# Designing a minibinder for THEM4

Our target is a bacterial acyl-coenzyme A thioesterase, THEM4. The site combines a beta strand with several loops rich in charged side chains.

Here is the target: MTSEVRLVARDRRIAGRDGTFEFDPHHCFACGELNEHGLHLQLHTDAERSWAELVLDARFQGWDGVAHGGIVCTILDEVMGWAVIGRGTWGVTARLGVTFRRPIPIGCAIRVEGRVVQENRRAFRAVGDVRDMATDEVLATAEGTFVAVPPEQLERLKERYKVRRTTESADTTERVASASPAGRTS

And here is our starting binder, 87 residues long: MIVLSFRLSEESARRMAERKEEFDDESILELLEELGGERLVPVRTGENEILIFDPDHNRLYVVRGRPSEEQLREVIREILKDIEELR

Predicted complex (target, then binder):
Amino acid sequence: MTSEVRLVARDRRIAGRDGTFEFDPHHCFACGELNEHGLHLQLHTDAERSWAELVLDARFQGWDGVAHGGIVCTILDEVMGWAVIGRGTWGVTARLGVTFRRPIPIGCAIRVEGRVVQENRRAFRAVGDVRDMATDEVLATAEGTFVAVPPEQLERLKERYKVRRTTESADTTERVASASPAGRTS
Amino acid sequence: MIVLSFRLSEESARRMAERKEEFDDESILELLEELGGERLVPVRTGENEILIFDPDHNRLYVVRGRPSEEQLREVIREILKDIEELR
Repeated sequence: MTSEVRLVARDRRIAGRDGTFEFDPHHCFACGELNEHGLHLQLHTDAERSWAELVLDARFQGWDGVAHGGIVCTILDEVMGWAVIGRGTWGVTARLGVTFRRPIPIGCAIRVEGRVVQENRRAFRAVGDVRDMATDEVLATAEGTFVAVPPEQLERLKERYKVRRTTESADTTERVASASPAGRTS
Repeated sequence: MIVLSFRLSEESARRMAERKEEFDDESILELLEELGGERLVPVRTGENEILIFDPDHNRLYVVRGRPSEEQLREVIREILKDIEELR
């Protein structure tokens, strides 16, 4: 019996405080589509939070068909970091703490969510969690601190990833008013 | 089997349209020519992926894994069907 082929459009769009942006596929281990060995997270944002929904396959197991704890940390770090991106800047992780509540079985459908809870100049405190999508049970929680990269580095990152404002959503006269130093050259 | 697709920026699309001959599997290249003709640009193969580009719509297709010849034929047919729907 042959496997069916399924095409999935994965255009990279991010909704944030400064509007909606697109960027090219890239090689991040967590969310990069061009990293053939990565997690391939499909990240979503709505300016207040970020999330991803996924099922981990056996490549990411630790013991006994359970997701490796370090992979869970990577997912939380990435999702929480994208909440910072939704606030208009890119941050590097300064601190990440993860509490594992329950094992996460390989094959379990999970939702991972992150949001910024405090913003002080260049530092962002974020929280995140992992939930079982079938039971809504919290499987892991996280807190962390992210530090905005300097403006010059932010500009280089945006150029490297071809960050651009989505023209299809530009037909309105009003935009979400928020600060994004380099990303809002418009 | 899941095949992902992405629209690229104009700059990246130009670079993709120029990238041929990074394939290290002649049988895959021959199959792409047979079924896709000039509509599909072979970009590269990796350890666990095949990248194929549609220059008319600036879309990159990422095939995860290493499909058999029969699976790859089905993948190419589905890509071409997707392209027809984009017009």

Every structure and binding outcome we discuss comes from computation, with nothing measured.

At the start, the binder's first strand pairs with the target's backbone from Glu4 to Arg10, while its third helix covers target Val5 and Leu7. Other binder residues meet the target loops around Asp24 and Glu36. We compare each candidate with the best design so far.

## Leu8Lys, Gly46Ala, Glu47Ile and Arg59Pro

Together, these mutations are predicted to impair binding severely. Binder Leu8 originally rests on target Pro25, positions 46 and 47 graze target Glu36, and binder Arg59 has no lasting contact. The candidate cannot be placed reliably. Proline may disturb the binder's fourth strand, but we cannot separate the effects.

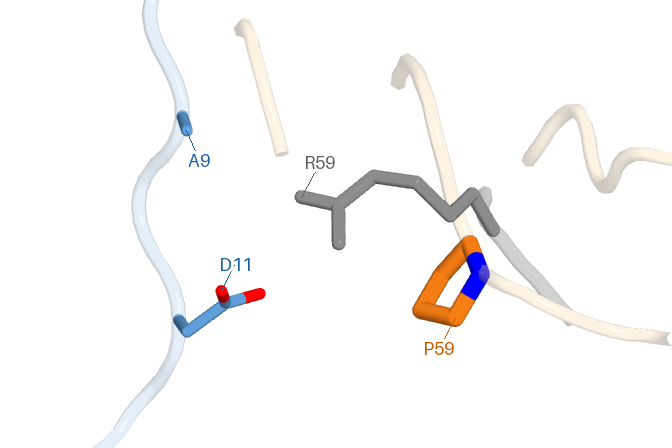
Arg59Pro is overlaid on the earlier pose near target Ala9 and Asp11, with the old side chain gray, the new one orange and target residues blue. Only one of the repeated predictions is pictured each time, with dashes for its possible hydrogen bonds; a bond that most other predictions lack is treated as absent in the text.

## Ser5Val

With valine here, the design is less likely to bind, by the model. Binder Ser5 pairs through its backbone with target Val8 and Arg10; after the mutation, the pose is uncertain. Valine usually suits strands, so its bulk may be the problem.

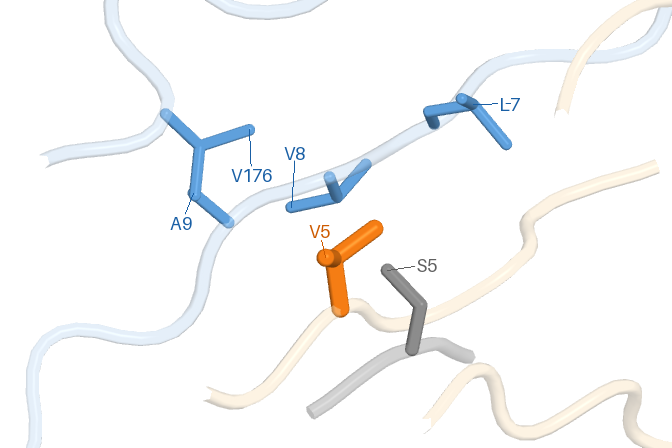
Ser5Val appears with target Leu7, Val8 and Ala9.

## Ser9Asn and Glu78Asp

This pair is expected to reduce affinity sharply. Binder Ser9 hydrogen-bonds to target Asp24, and binder Glu78 lies against target Val5 and Leu7. Lengthening the first or shortening the second could spoil the fit, though we have no dependable pose to check.

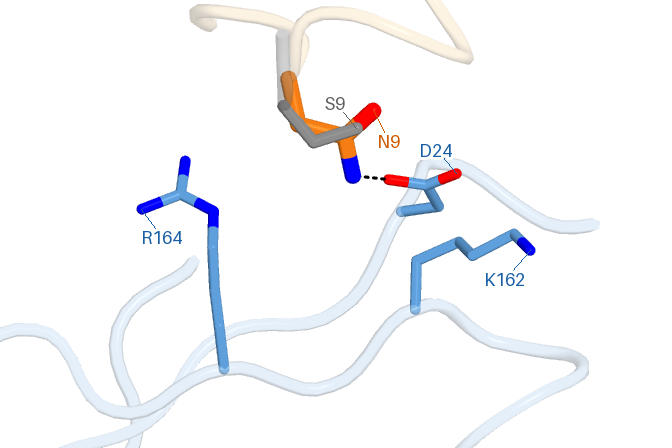
Ser9Asn is shown with target Asp24, Lys162 and Arg164.

## Leu60Phe

The modelled interface deteriorates greatly with this mutation. Leu60, on the binder's fourth strand, only brushes target Pro25 and Leu34. Those light contacts hardly explain the loss, and the new ring's placement is unresolved.

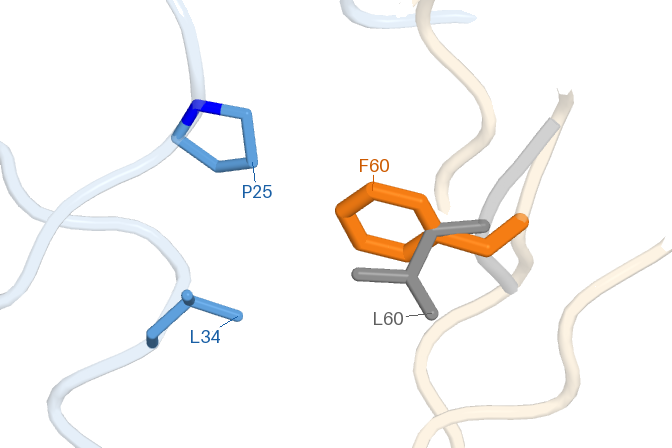
Leu60Phe is overlaid on the earlier pose beside target Pro25 and Leu34.

## Tyr61Lys

Lysine at the next position makes binding far less likely, by the model. Binder Tyr61 just reaches target Leu7, and the candidate has no convincing pose. Perhaps the aromatic ring supports the binder's own fold.

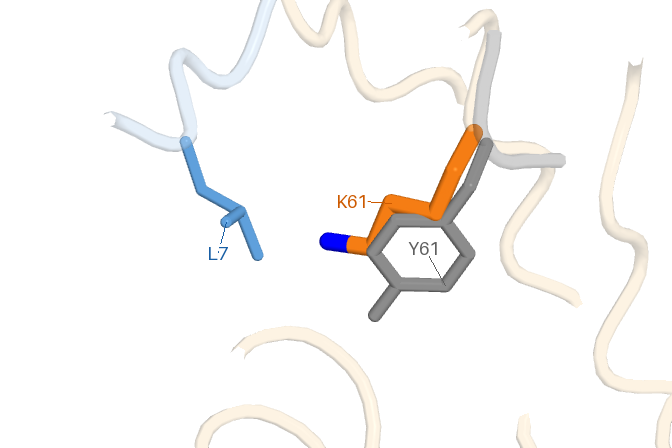
Tyr61Lys is superimposed on the earlier pose near target Leu7.

## Leu8Asn, Ser9His, Asn48Asp and Glu78Met

We expect a large drop in affinity from this set. The original loop residues 8, 9 and 48 engage target Pro25, Asp24 and Glu36, respectively, while binder Glu78 meets the target strand. With so much changed and no trustworthy pose, the cause stays open.

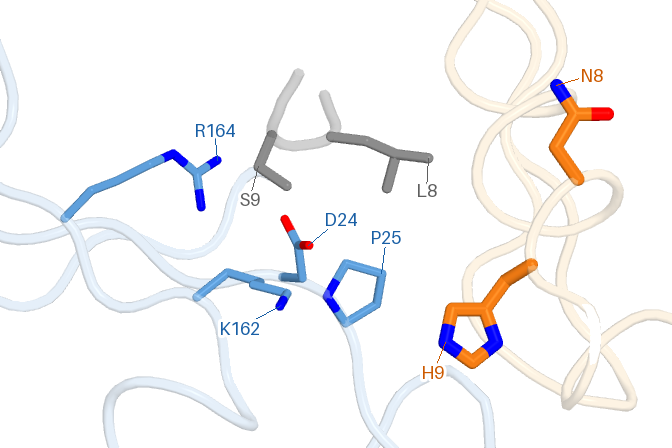
Ser9His and Leu8Asn are overlaid on the earlier pose by target Asp24 and Pro25.

## Phe6Pro, Gly46Ser, Glu49Thr and Gln71Glu

This combination is predicted to impair binding. Binder Phe6 nestles against target Arg10, Pro25 and Glu33, and binder Glu49 meets target Glu36; the other positions make only glancing contact. The new arrangement is uncertain, but proline removes both a ring and a backbone hydrogen-bond donor, plausibly weakening the first strand.

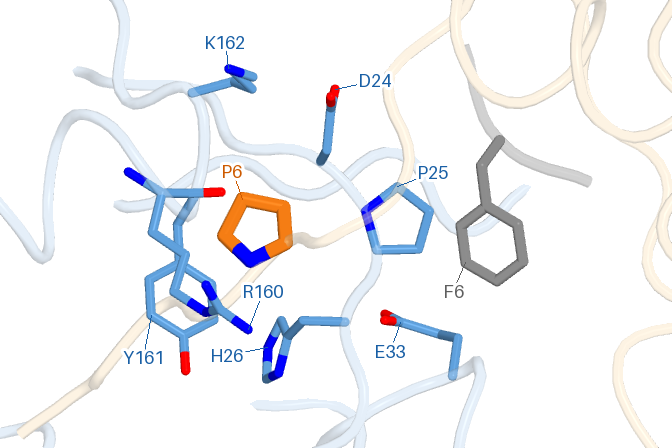
Phe6Pro is set onto the earlier pose near target Pro25 and Glu33.

## Ile2Leu, Phe6Met, Leu8Gly and Glu49Trp

Here the modelled interface deteriorates badly. Among the original contacts, binder Ile2 touches target Val8, binder Phe6 and Leu8 share target Pro25, and binder Glu49 meets target Glu36. Disrupted packing is a reasonable guess, although no reliable pose emerges.

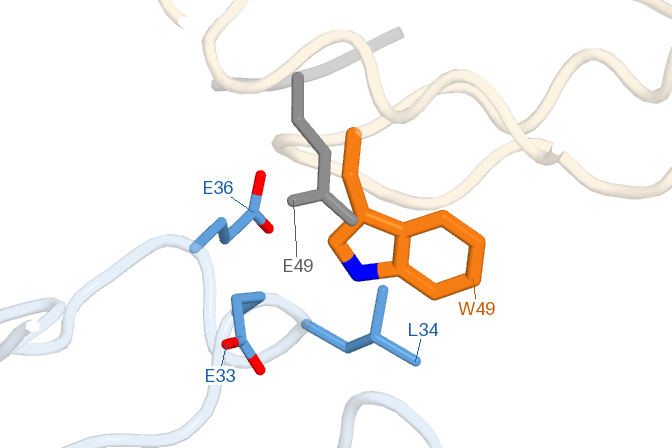
Glu49Trp is overlaid on the earlier pose with target Glu33, Leu34 and Glu36.

## Met1Val, Glu49Tyr, Val62Asn and Arg64Ser

By the model, this candidate is much less likely to bind. Binder Met1 begins the strand pairing, positions 49 and 62 border the target's Glu33 to Glu36 loop, and binder Arg64 hydrogen-bonds to target His40 and the Glu33 backbone. Serine probably lacks that reach, but the pose is too uncertain to tell. Our starting sequence remains the best design so far.

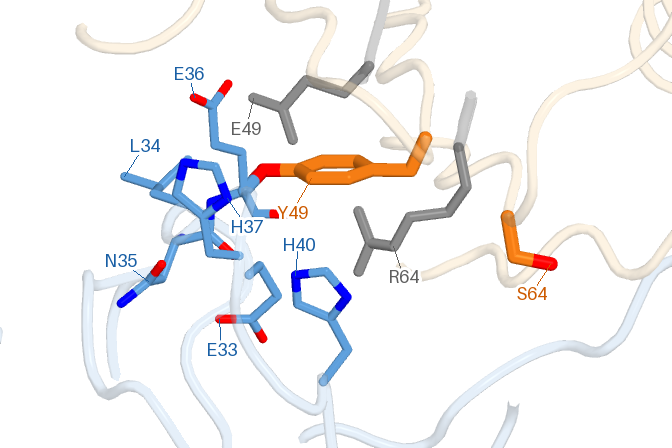
Glu49Tyr and Arg64Ser appear with target Glu33, Glu36 and His40.

## Leu4Glu

This mutation is predicted to improve binding. On the binder's first strand, Leu4 lies against target Val8 and Arg10. Glutamate gives up the valine contact but stays against the arginine and forms a salt bridge with it. Elsewhere, binder Glu11 settles against target Lys162. Charge pairing with Arg10 is the likely benefit, and we carry Leu4Glu forward.

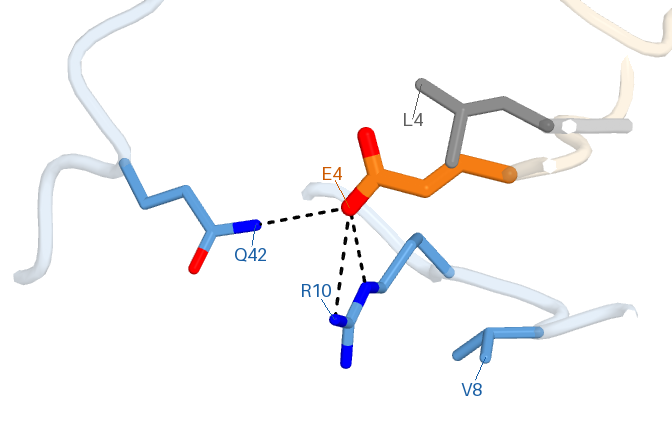
Leu4Glu is shown with target Val8, Arg10 and Gln42.

## Ser5Ala and Phe53Val

The modelled interface improves with this pair. Binder Ala5 preserves the backbone bonds to target Val8 and Arg10, while position 53, on the third strand, has no persistent contact before or after. Binder Leu60 and Tyr61 now pack against target Pro25 and Leu7, respectively, although binder Phe6 leaves target Pro25 and binder Ser9 leaves target Arg164. The sheet may be settling differently. We keep both mutations without knowing which matters.

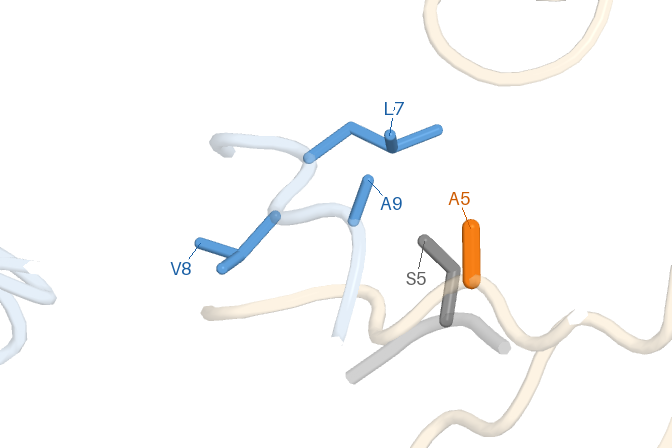
Ser5Ala appears beside target Leu7, Val8 and Ala9.

## Arg44Lys

Predicted binding is essentially unchanged by this swap. In a binder loop, arginine's hydrogen bond to the backbone of target Leu34 gives way to lysine's salt bridge with target Glu36. It looks like an even trade, and Arg44 stays.

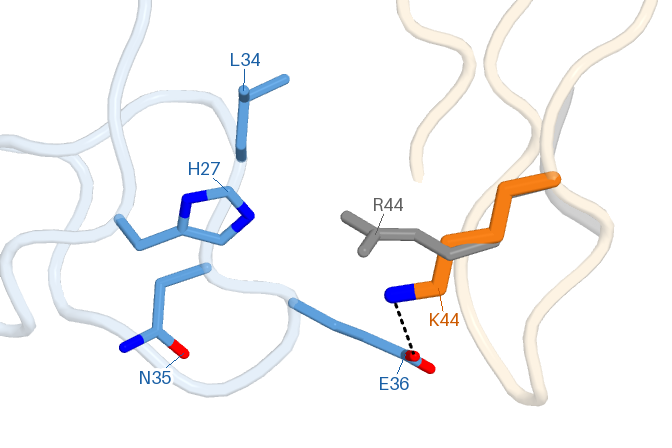
Arg44Lys is drawn with target Leu34 and Glu36.

## Glu4Lys, Ala5Leu, Glu47Asp and Glu70Phe

These mutations are expected to reduce affinity greatly. Binder Lys4 finds a salt bridge with target Glu33, but puts positive charge beside target Arg10. Positions 5 and 47 retain their backbone bonds, while the binder's third helix loses contacts with target Thr2 and Val5. Repulsion at position 4 and bulk at position 5 are both suspects, and we keep none of the set.

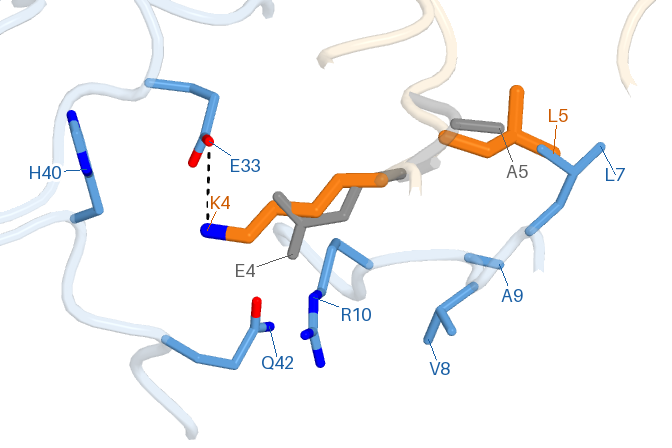
Glu4Lys and Ala5Leu appear with target Val8, Arg10 and Glu33.

## Ile2Val, Glu22Arg, Glu49Met and Asp82His

This candidate is more likely to bind, by the model. Binder Glu49 holds a negative charge close to target Glu36; methionine removes that charge and packs against both Glu36 and Leu34, which binder Leu51 also contacts again. Binder His82 keeps the contact with target Leu7 and adds target Glu174. Binder Val2 still touches target Val8, and binder position 22 remains without a stable partner.

Removing acids near target acids may explain the gain, though no mutation is tested alone. All four go forward.

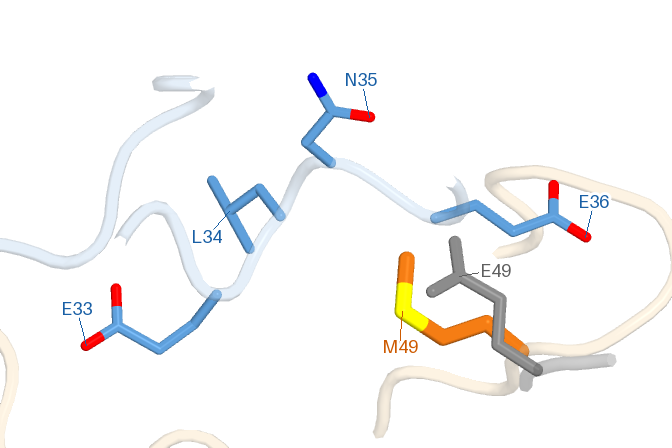
Glu49Met is shown with target Leu34 and Glu36.

## Val63Ile

Expected affinity holds about level with isoleucine. Neither side chain at this fourth-strand position consistently reaches the target. A new contact between binder His82 and target Thr173 brings no evident benefit, so we retain Val63.

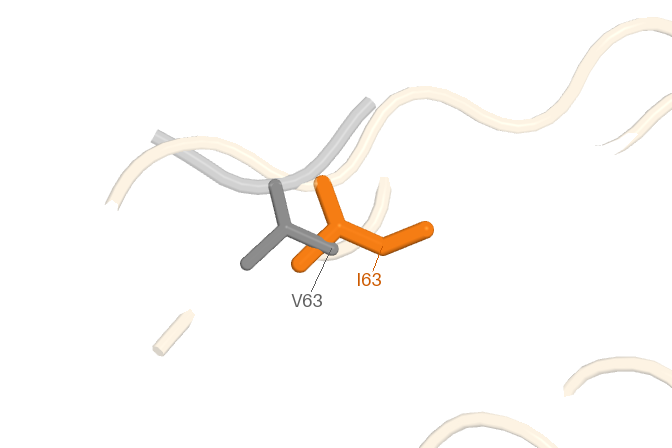
Val63Ile is shown with no target residue near enough to draw.

## Arg7Tyr, Ser9Tyr, Glu74Met and His82Asn

The modelled interface deteriorates sharply with this set. Replacing binder Arg7 relieves a like-charge approach to target Arg13 but sacrifices a salt bridge with target Glu22. Binder Tyr9 keeps the backbone bond to target Asp24 but loses serine's side-chain bond. Binder Glu11 loses its bridge to target Lys162, and position 82 loses target Glu174. Added packing, including binder Met74 against target Ser3, apparently cannot compensate.

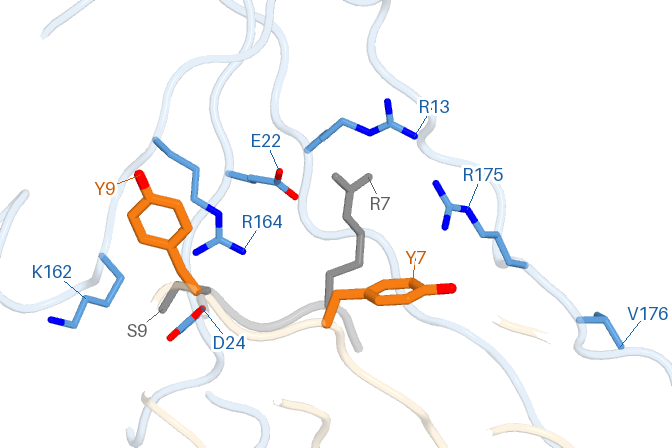
Arg7Tyr and Ser9Tyr appear with target Arg13, Glu22, Asp24 and Lys162.

## Glu4Tyr, Ala5Val, Met49Leu and Glu74Ala

We predict that these mutations strongly impair binding. Binder Tyr4 touches target Val8 and Arg10 without the salt bridge, and the binder's new valine presses against target Ala9. Binder Leu49 keeps methionine's partners, but Ala74 scarcely reaches target Val5, and binder Arg64 loses its bond to target Glu33. Lost charge pairing and crowding could both contribute.

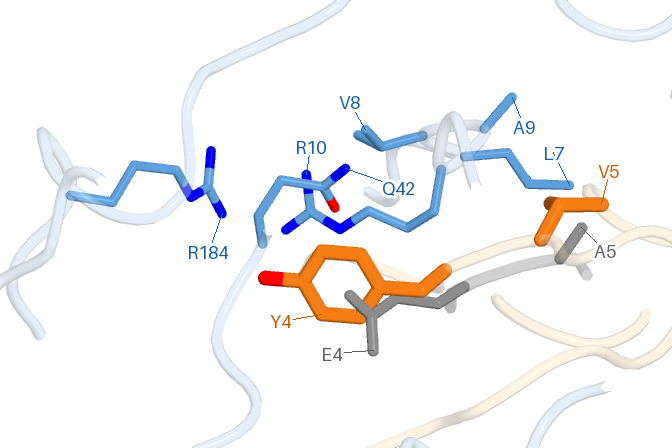
Ala5Val and Glu4Tyr are drawn with target Val8, Ala9 and Arg10.

## Arg22Asn, Gly46Ser, Met49Thr and His82Ser

Affinity is expected to fall with this combination. The pose shifts, and binder Ser46 gains a hydrogen bond to target Glu36 as its neighbours Glu47 and Asn48 lose theirs. Binder positions 49 and 51 lose target Leu34, position 82 loses target Glu174, and position 22 still has no regular partner. The shorter side chains at 49 and 82 may cover too little surface.

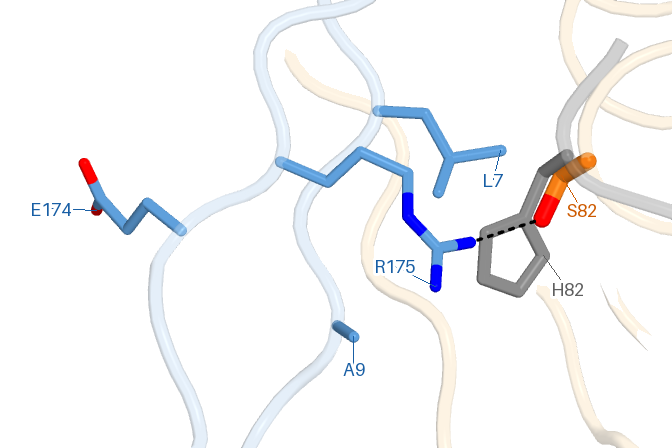
His82Ser appears with target Leu7 and Glu174.

## The resulting design and what the target wants

Our best design overall carries Ile2Val, Leu4Glu, Ser5Ala, Glu22Arg, Glu49Met, Phe53Val and Asp82His. By the model, it is far more likely to bind than the start, and its interface is predicted with confidence.

Here is its sequence: MVVEAFRLSEESARRMAERKERFDDESILELLEELGGERLVPVRTGENMILIVDPDHNRLYVVRGRPSEEQLREVIREILKHIEELR

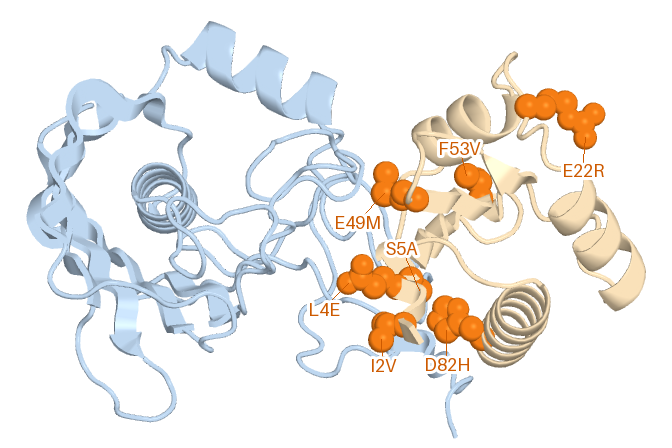
The final complex shows the target in pale blue and the binder in pale orange, with side chains that differ from the start as orange spheres.

So what does this target want? The predictions favor a binder strand that pairs through positions 1, 3 and 5, with glutamate at 4 facing target Arg10 and a small residue at 5. The glutamate is our only gain traced to a single mutation.

More tentatively, they favor binder Phe6 and Leu8 for packing, Arg7 opposite target Glu22, Ser9 and Ser12 bonding to target Asp24, and Glu11 opposite target Lys162. Neutral, flexible Met49 suits target Leu34 and Glu36, while binder Arg64 reaches target His40. The binder's third helix should cover target Val5 and Leu7, with His82 extending toward target Glu174.

The predictions argue against valine at binder position 5, phenylalanine at 60 and lysine at 61, each unfavorable alone in the starting design. The combined mutations also suggest avoiding proline in the strands, positive charge beside target Arg10, and larger replacements for binder Ser9.